Redesigning an antibody against a MerR regulator

The target was a DNA-binding MerR transcriptional regulator from Actinomycetota, possibly just one domain of it: MDETGKLLQIGDVAERVGLSLRTVRYYEEQGLLTPESRTAGGFRLFSELQVDRLALIKQMKPLGFTIQEMRELLDARDQLQAAGPDARAAARELLSRYADDAAKRCAKLQEQLRQAEGLADQLRAEAG

The starting binder was an antibody Fv: VH: QVQLVQSGAEVKKPGASVKVSCKASGYDVAVRRFHWVRQAPGQGLEWMGETGLGSDYTTYNEKFKGKATMTRDTSTSTAYMELSSLRSEDTAVYYCTIGAPKAPVPAYWGQGTLVTVSS VL: DIVMTQTPLSLSVTPGQPASISCRSSQSLEDFGDNNLLEWYLQKPGQSPKLLIYKVSNRFSGVPDRFSGSGSGTGFTLKISRVEAEDVGVYYCFQSDILPFTFGGGTKLEIK

Predicted complex (target, then binder):
């Protein structure tokens, strides 16, 4: 049973994931999110599955992934569910490569954090 | 050693359809997205759209919705673009391209397929 | 649609001299952060386009280091430090940030 039947307007989606309304609209316009339906007044409605996609996008952005990389990754995730054996195998391969890439980017951020903490310590010592 | 080989030149009459194929070979081609780009005679380049890992994941430049249909056969690493209701303005070289691991933008290009529409 | 405007439309360069090509977008290309998705292509006479630079400043595999790219926001530049005969062709900028993706009108480079 799909428990993601609750639909949210774009403002509620933005609040749930902690992004501005403009940012969520940008991702929708770039094909990373698709509204489930619209209200009678034309307002976009999003499923919990779309909220989860947005949360993933939010995690990828600080790692320096581009829109094109995010589109490619999300496409691969979708293909795991729907595709025939060849497309699923290609999707698994691509996702494995993105996982390795994400791990490398995480390691780089950890080193930058260590360096920034060192700077902060140095400046405090100088201020004395 | 990524290669894209496109089907040969086509001459069509107005109102006809044409289907251009693009077979990719080499390392990593199965996981890459296909793009299509056109170049009218003496003109610049124009991005038409892209097809993801399956045919259901195609993004069209709105200008070409209804004109172009882009599909993909993952088992043969072949992308297709069908142009319908051809007019003389559709005369152009049509390129297929695929992205690269660090550049998921048009990176490797086919040789181009000239489609000529004339009566 | 984002309009990409290239200047100059053409230039003639003595071999060994530098060349500079500008590309200006009608909107900022920064995605919500610091990534600018701007590419440069070279189409030599009778050939398919070839990728030179991606993400503003990254040289693609096999591209000589005399090619460099820079810029952000709405203004971008491709520089060739010393033009060689094989650099003749039409250069295109391309934005891949906002759908639909769009090319610039092209800049023809010729040898004097």

The site was mostly helical. The light chain faced the region around target Tyr26, Gln30, Thr66 and Gln68, while the heavy chain reached from target Gln68 to Arg97. Numbering is sequential along each chain. Antibody residues are marked heavy or light, and all others belong to the target.

All structures and binding changes came from computer predictions, with nothing measured at the bench. Each round was built on the best design so far and compared with it.

1. The first round made heavy p.Tyr27Trp/p.Arg32His in CDR-H1. Heavy Tyr27 had hydrogen-bonded to Arg97, and heavy Arg32 had formed a salt bridge with Glu72. The pair was predicted to diminish binding and was dropped. The tryptophan only grazed Arg97 and the histidine offered Glu72 just a hydrogen bond, so weaker polar pairing was a likely cause.

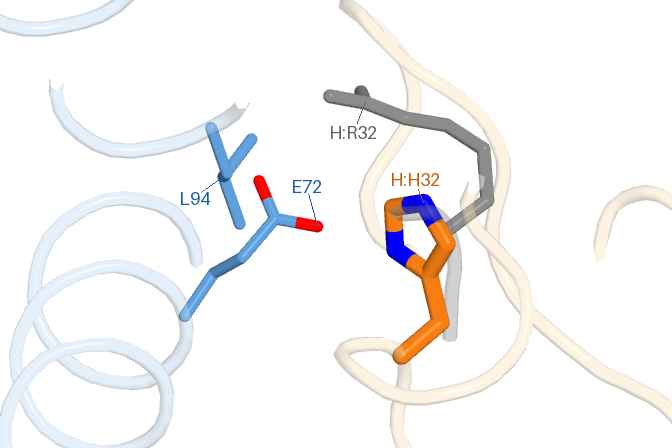
Heavy p.Arg32His near Glu72 and Leu94, with the old side chain gray, the new one orange and target residues blue. Only one of the repeated predictions is pictured each time, with dashes for its possible hydrogen bonds; only those that persist from model to model count as bonds in the text.

2. Heavy p.Glu50Gln/light p.Phe32Met replaced a glutamate at the fringe of Arg71 and a ring resting on Arg22, Thr23 and Tyr26. Predicted binding was essentially unchanged, and neither substitution was kept. Methionine covered the same residues, suggesting that a flexible hydrophobic chain could stand in for the ring.

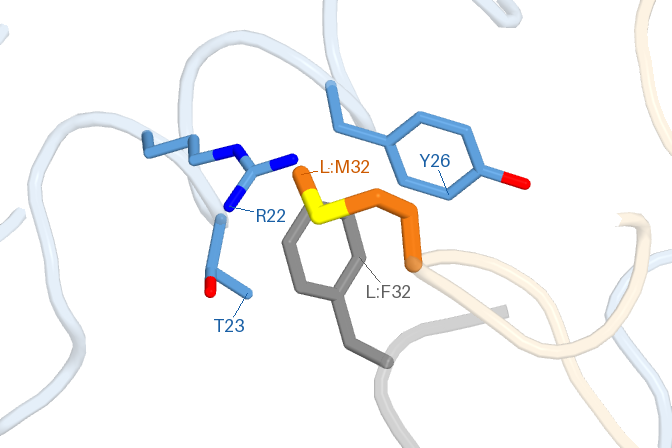
Light p.Phe32Met beside Arg22, Thr23 and Tyr26.

3. Next came heavy p.Arg33Tyr/p.Tyr57Arg. Heavy Arg33 had formed a salt bridge with Asp75, while heavy Tyr57 lay against Asp75 and hydrogen-bonded to Asp78. The variant scored far below the starting design and was discarded. The model could not place it reliably, though removing the charge that paired with Asp75 was a plausible cause.

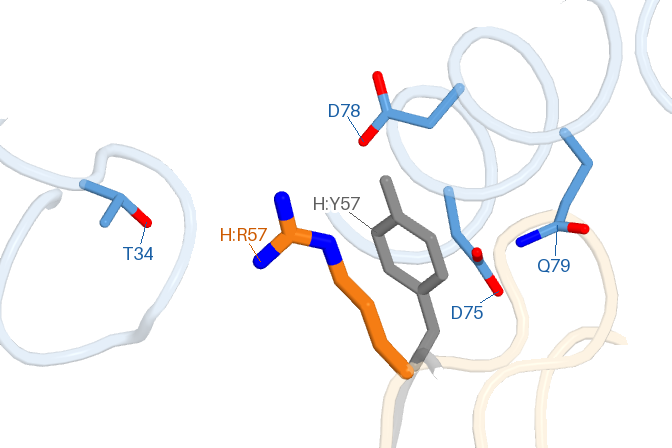
Heavy p.Tyr57Arg laid onto the earlier pose, near Thr34, Asp75, Asp78 and Gln79.

4. Heavy p.Glu50Arg/light p.Leu99Thr changed the glutamate near Arg71 and a CDR-L3 leucine that held Gln30 through packing and a backbone hydrogen bond. The modelled interaction got much weaker, so both were rejected. No dependable pose emerged. A positive charge beside Arg71 or thinner packing on Gln30 could have been responsible.

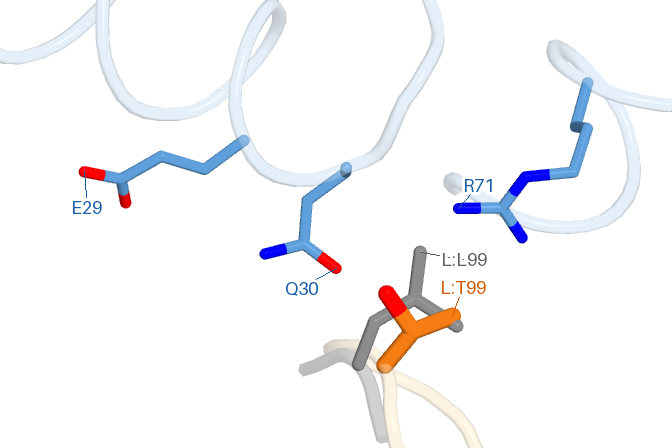
Light p.Leu99Thr superimposed on the earlier pose, with Glu29, Gln30 and Arg71.

5. In heavy p.Pro101Tyr/light p.Asp97Arg, the old CDR-H3 proline had no lasting contact, and the old aspartate hydrogen-bonded to Tyr26. This pair was predicted to boost binding and was carried forward. Heavy Tyr101 settled against Leu94, Arg97 and Tyr98, a patch whose hydrocarbon surfaces suit an aromatic ring. Light Arg97 kept a hydrogen bond to Tyr26 and also packed against it. Either added contact may have helped.

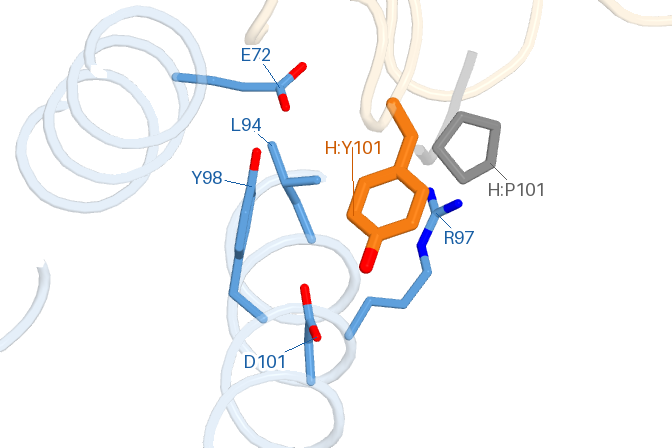
Heavy p.Pro101Tyr among Glu72, Leu94, Arg97, Tyr98 and Asp101.

6. Heavy p.Ala30Pro/light p.Ile98Glu followed. The alanine had touched Ala87 and made a backbone hydrogen bond to Gln79, while the isoleucine only brushed Tyr26 and Gln30. The change was computed to be favorable, and both substitutions stayed. Their contacts were unchanged, and heavy Asp28 even lost its salt bridge to Arg97, so contacts did not explain the gain. Proline may have stiffened CDR-H1.

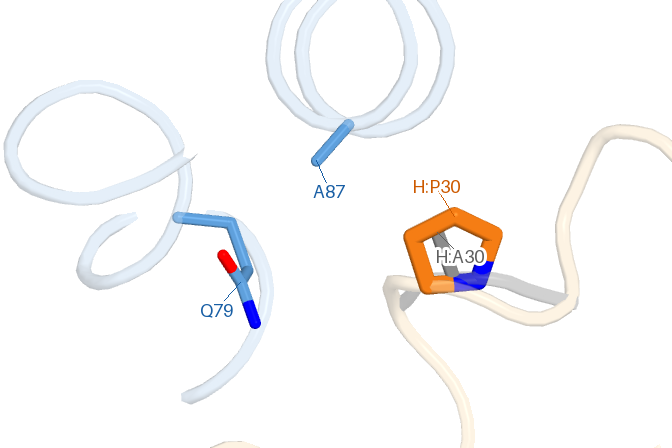
Heavy p.Ala30Pro next to Gln79 and Ala87.

7. Light p.Ser96Gln/p.Glu98Tyr altered a serine with a backbone hydrogen bond to Gln68 and the glutamate skimming Tyr26 and Gln30. This was expected to hurt badly and went no further. The glutamine lost the bond, the tyrosine found no stable partner, and light Asp31 let go of Thr66 and Ile67. The larger side chains may have displaced the light-chain loops.

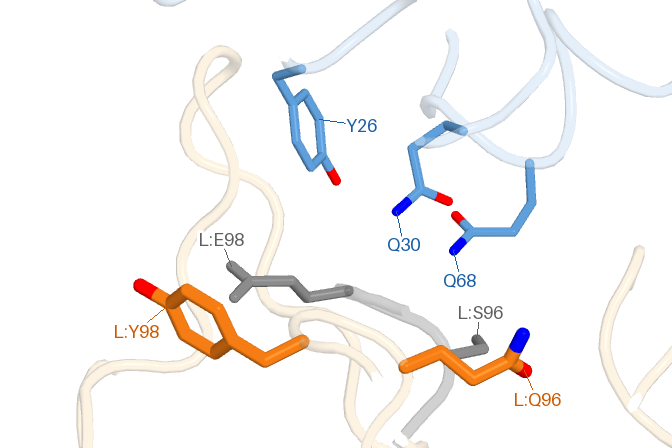
Light p.Ser96Gln/p.Glu98Tyr with Tyr26, Gln30 and Gln68.

8. Light p.Leu37Lys/p.Ser96Arg replaced a leucine resting on Thr66 and the same serine at Gln68. The result scored far below the best design so far and was set aside. Its pose was too uncertain to interpret, but a second large loss involving light position 96 suggested little room there.

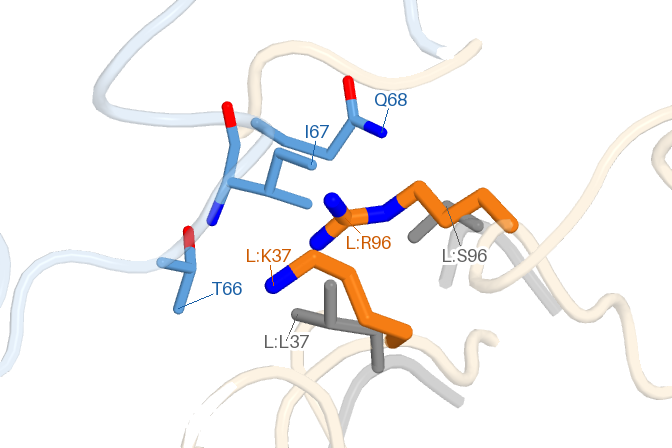
Light p.Leu37Lys/p.Ser96Arg laid onto the earlier pose, beside Thr66, Ile67 and Gln68.

9. Light p.Arg97Tyr/p.Leu99Arg changed the CDR-L3 residues holding Tyr26 and Gln30, respectively. The modelled interaction got weaker, and the pair was dropped. Both hydrogen bonds disappeared, and light Arg99 sat close to Arg71. Lost contacts and repulsion between the arginines probably contributed.

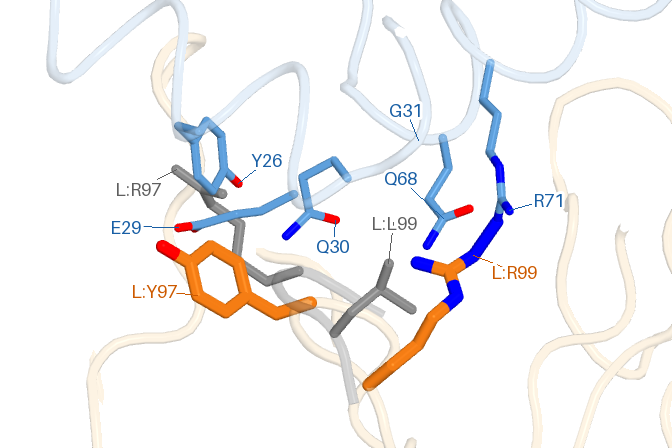
Light p.Arg97Tyr/p.Leu99Arg near Tyr26, Gln30, Gln68 and Arg71.

10. Heavy p.Tyr101Gly/light p.Leu37Phe exchanged the ring on Leu94, Arg97 and Tyr98 and the leucine on Thr66. The substitutions were predicted to diminish binding sharply and were not kept. No trustworthy pose resulted. Glycine would have given up the ring's packing and loosened CDR-H3, although phenylalanine might also have crowded Thr66.

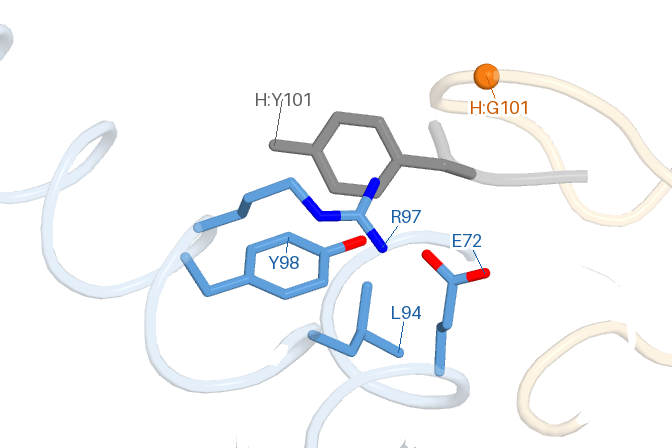
Heavy p.Tyr101Gly with Glu72, Leu94, Arg97 and Tyr98.

11. Before heavy p.Tyr57Thr/light p.Asp31Ile, the tyrosine leaned on Thr34, and the aspartate lay against Thr66 and Ile67, hydrogen-bonding to the latter's backbone. The change was computed to be unfavorable and was discarded. Threonine made no lasting contact. Isoleucine packed against Tyr26 and Ile67, but its side chain cannot hydrogen-bond, so the loss may have come from either position.

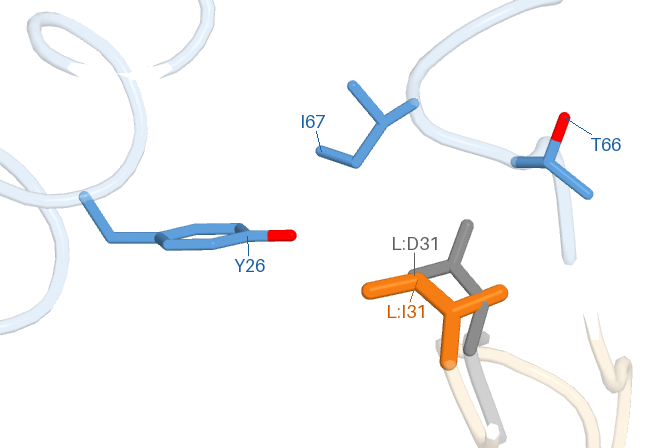
Light p.Asp31Ile beside Tyr26, Thr66 and Ile67.

12. Heavy p.Leu53His/light p.Leu37Gly replaced one leucine on Asp75 and Gln79 and another on Thr66. The variant scored about level with the best design so far, which stayed in place. Histidine retained only Gln79, and glycine had no steady partner. New hydrogen bonds, from heavy Tyr57 to Asp78 and light Glu98 to Tyr26, may have compensated.

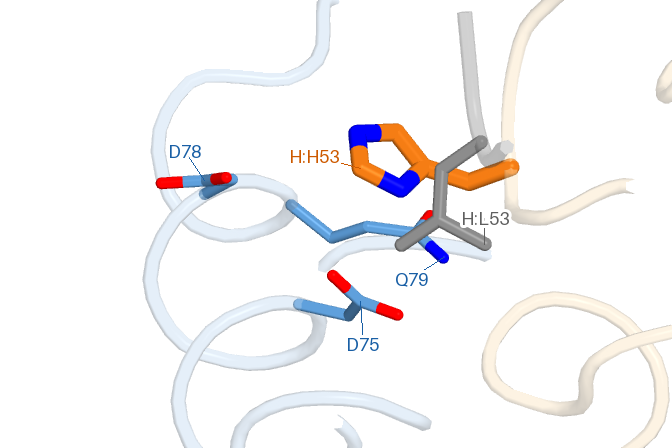
Heavy p.Leu53His near Asp75, Asp78 and Gln79.

13. Heavy p.Arg33Gln/light p.Asp31Gly changed the salt-bridge partner of Asp75 and the aspartate bonded to the Ile67 backbone. This was expected to hurt severely and was rejected. The antibody adopted a different pose, with the glutamine disengaged and the glycine just skimming Gly64, Thr66 and Glu69. The original residues may both have helped fix its orientation.

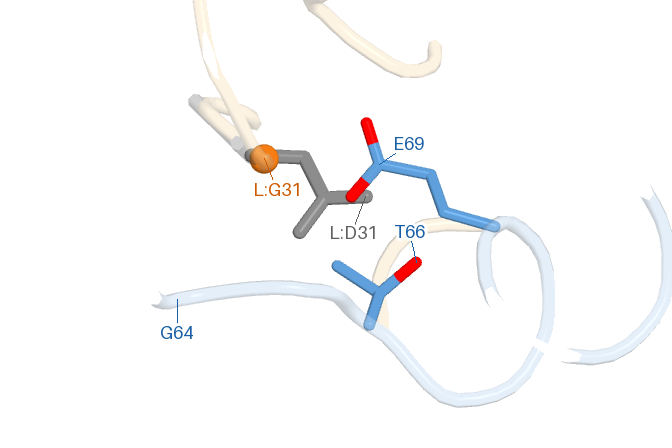
Light p.Asp31Gly, with the old binder laid onto the new pose, near Gly64, Thr66 and Glu69.

14. Heavy p.Leu53Pro/p.Tyr57Arg altered CDR-H2, where the leucine touched Asp75 and Gln79 and the tyrosine touched Thr34. The modelled interaction got stronger, and both were carried forward. Proline preserved the packing, perhaps with a stiffer loop. Arginine added a hydrogen bond to Thr34, and heavy Tyr27 gained one to Glu93. The same arginine had appeared in round 3, which pointed suspicion there toward the loss of heavy Arg33, although the background differed.

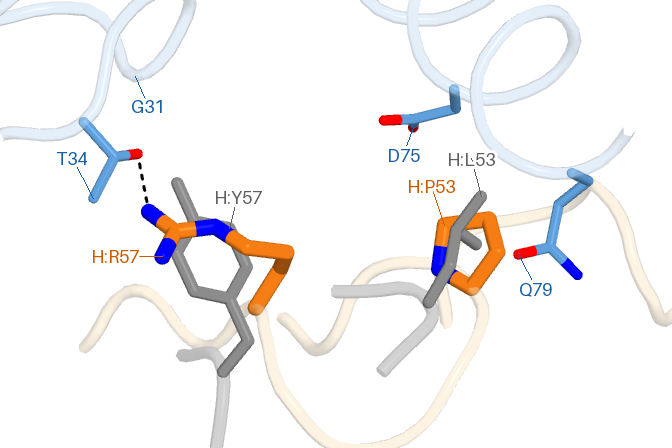
Heavy p.Leu53Pro/p.Tyr57Arg with Gly31, Thr34, Asp75 and Gln79.

15. Heavy p.Pro30Asn/light p.Leu99Met replaced the proline at Gln79 and Ala87 and the leucine at Gln30. The pair scored below the best design so far and was dropped. Methionine kept the leucine's contacts, but asparagine lost the backbone hydrogen bond and most of the packing. That made heavy position 30 the likelier cause, though light Phe101 also slipped off Gln68.

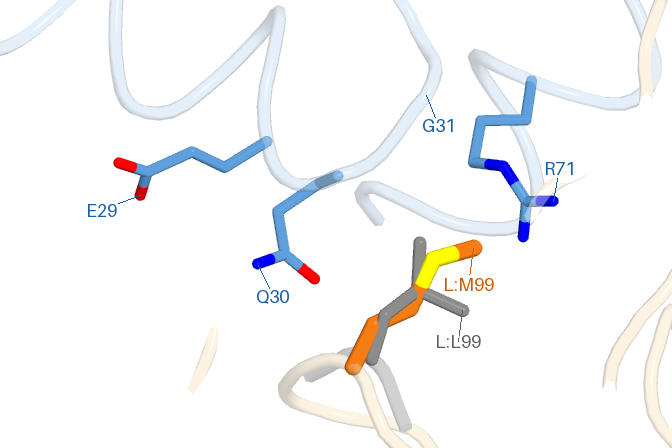
Light p.Leu99Met near Glu29, Gln30, Gly31 and Arg71.

16. Heavy p.Asp28Ala/p.Pro104Val changed an aspartate at the edge of Ala90 and a proline resting on Gln68. Predicted binding hardly moved, so neither was adopted. Valine additionally reached Glu69 and Glu72, but heavy Lys102 lost its salt bridge to Asp101 and heavy Val31 left Leu94. Gains and losses may have cancelled.

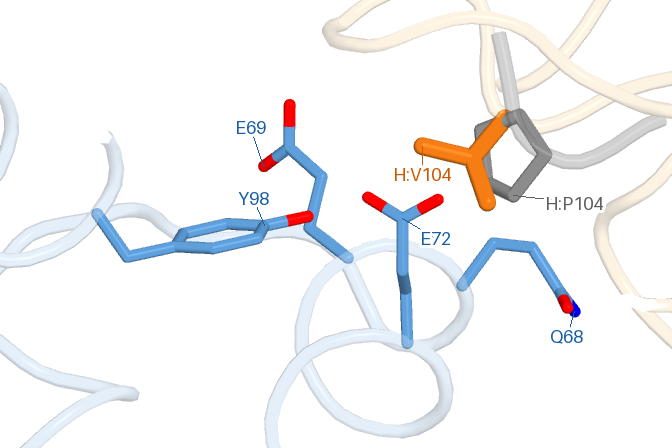
Heavy p.Pro104Val among Gln68, Glu69, Glu72 and Tyr98.

17. Heavy p.Gly99Thr/p.Pro104Val substituted a CDR-H3 glycine without stable contacts and the same proline on Gln68. The change was computed to be roughly neutral and was not kept. Threonine grazed Glu72, while valine touched Gln68 and Glu72. Extra hydrocarbon against this polar surface apparently added little.

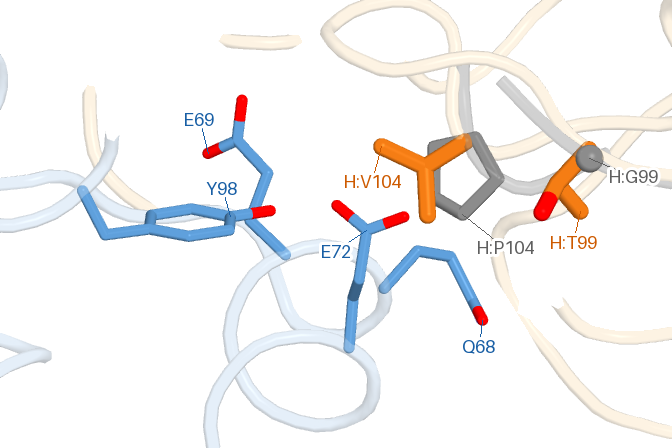
Heavy p.Gly99Thr/p.Pro104Val near Gln68, Glu69, Glu72 and Tyr98.

The overall best came from round 14 and carried heavy p.Ala30Pro/p.Leu53Pro/p.Tyr57Arg/p.Pro101Tyr and light p.Asp97Arg/p.Ile98Glu. It scored far above the start, with a confidently predicted interface.

Its sequence was: VH: QVQLVQSGAEVKKPGASVKVSCKASGYDVPVRRFHWVRQAPGQGLEWMGETGPGSDRTTYNEKFKGKATMTRDTSTSTAYMELSSLRSEDTAVYYCTIGAYKAPVPAYWGQGTLVTVSS VL: DIVMTQTPLSLSVTPGQPASISCRSSQSLEDFGDNNLLEWYLQKPGQSPKLLIYKVSNRFSGVPDRFSGSGSGTGFTLKISRVEAEDVGVYYCFQSRELPFTFGGGTKLEIK

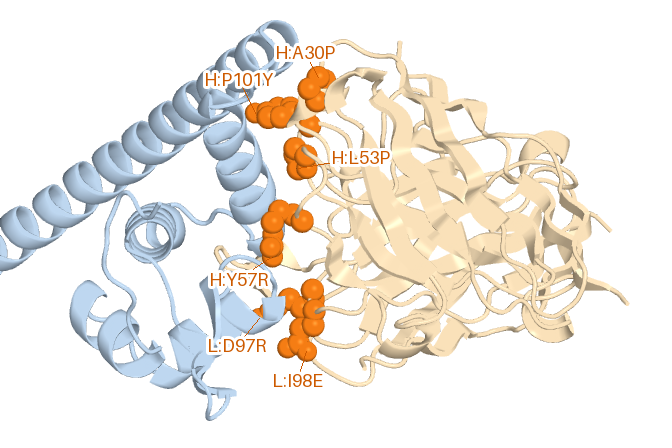
The final complex, with the target pale blue, the binder pale orange and side chains that differ from the start as orange spheres.

Substitutions always came in pairs, so preferences at single positions remained inferences. On the heavy chain, the predictions favored arginines at 32 and 33 facing Glu72 and Asp75, and an aromatic ring at 101 against Leu94, Arg97 and Tyr98. They also favored compact prolines at 30 and 53 around Gln79, and a long hydrogen-bond donor at 57 reaching Thr34.

On the light chain, they favored aspartate at 31 for the Ile67 backbone, a small serine at 96 beside Gln68, arginine at 97 for Tyr26 and a hydrophobic leucine at 99 against Gln30. Light position 32 and heavy position 104 appeared to tolerate other hydrophobic side chains.

The predictions argued against bulk at light 96, new positive charges near Arg71, and removing heavy Arg33, heavy Tyr101 or light Asp31. The favored designs kept these polar anchors while adding packing on the hydrophobic patch around Leu94.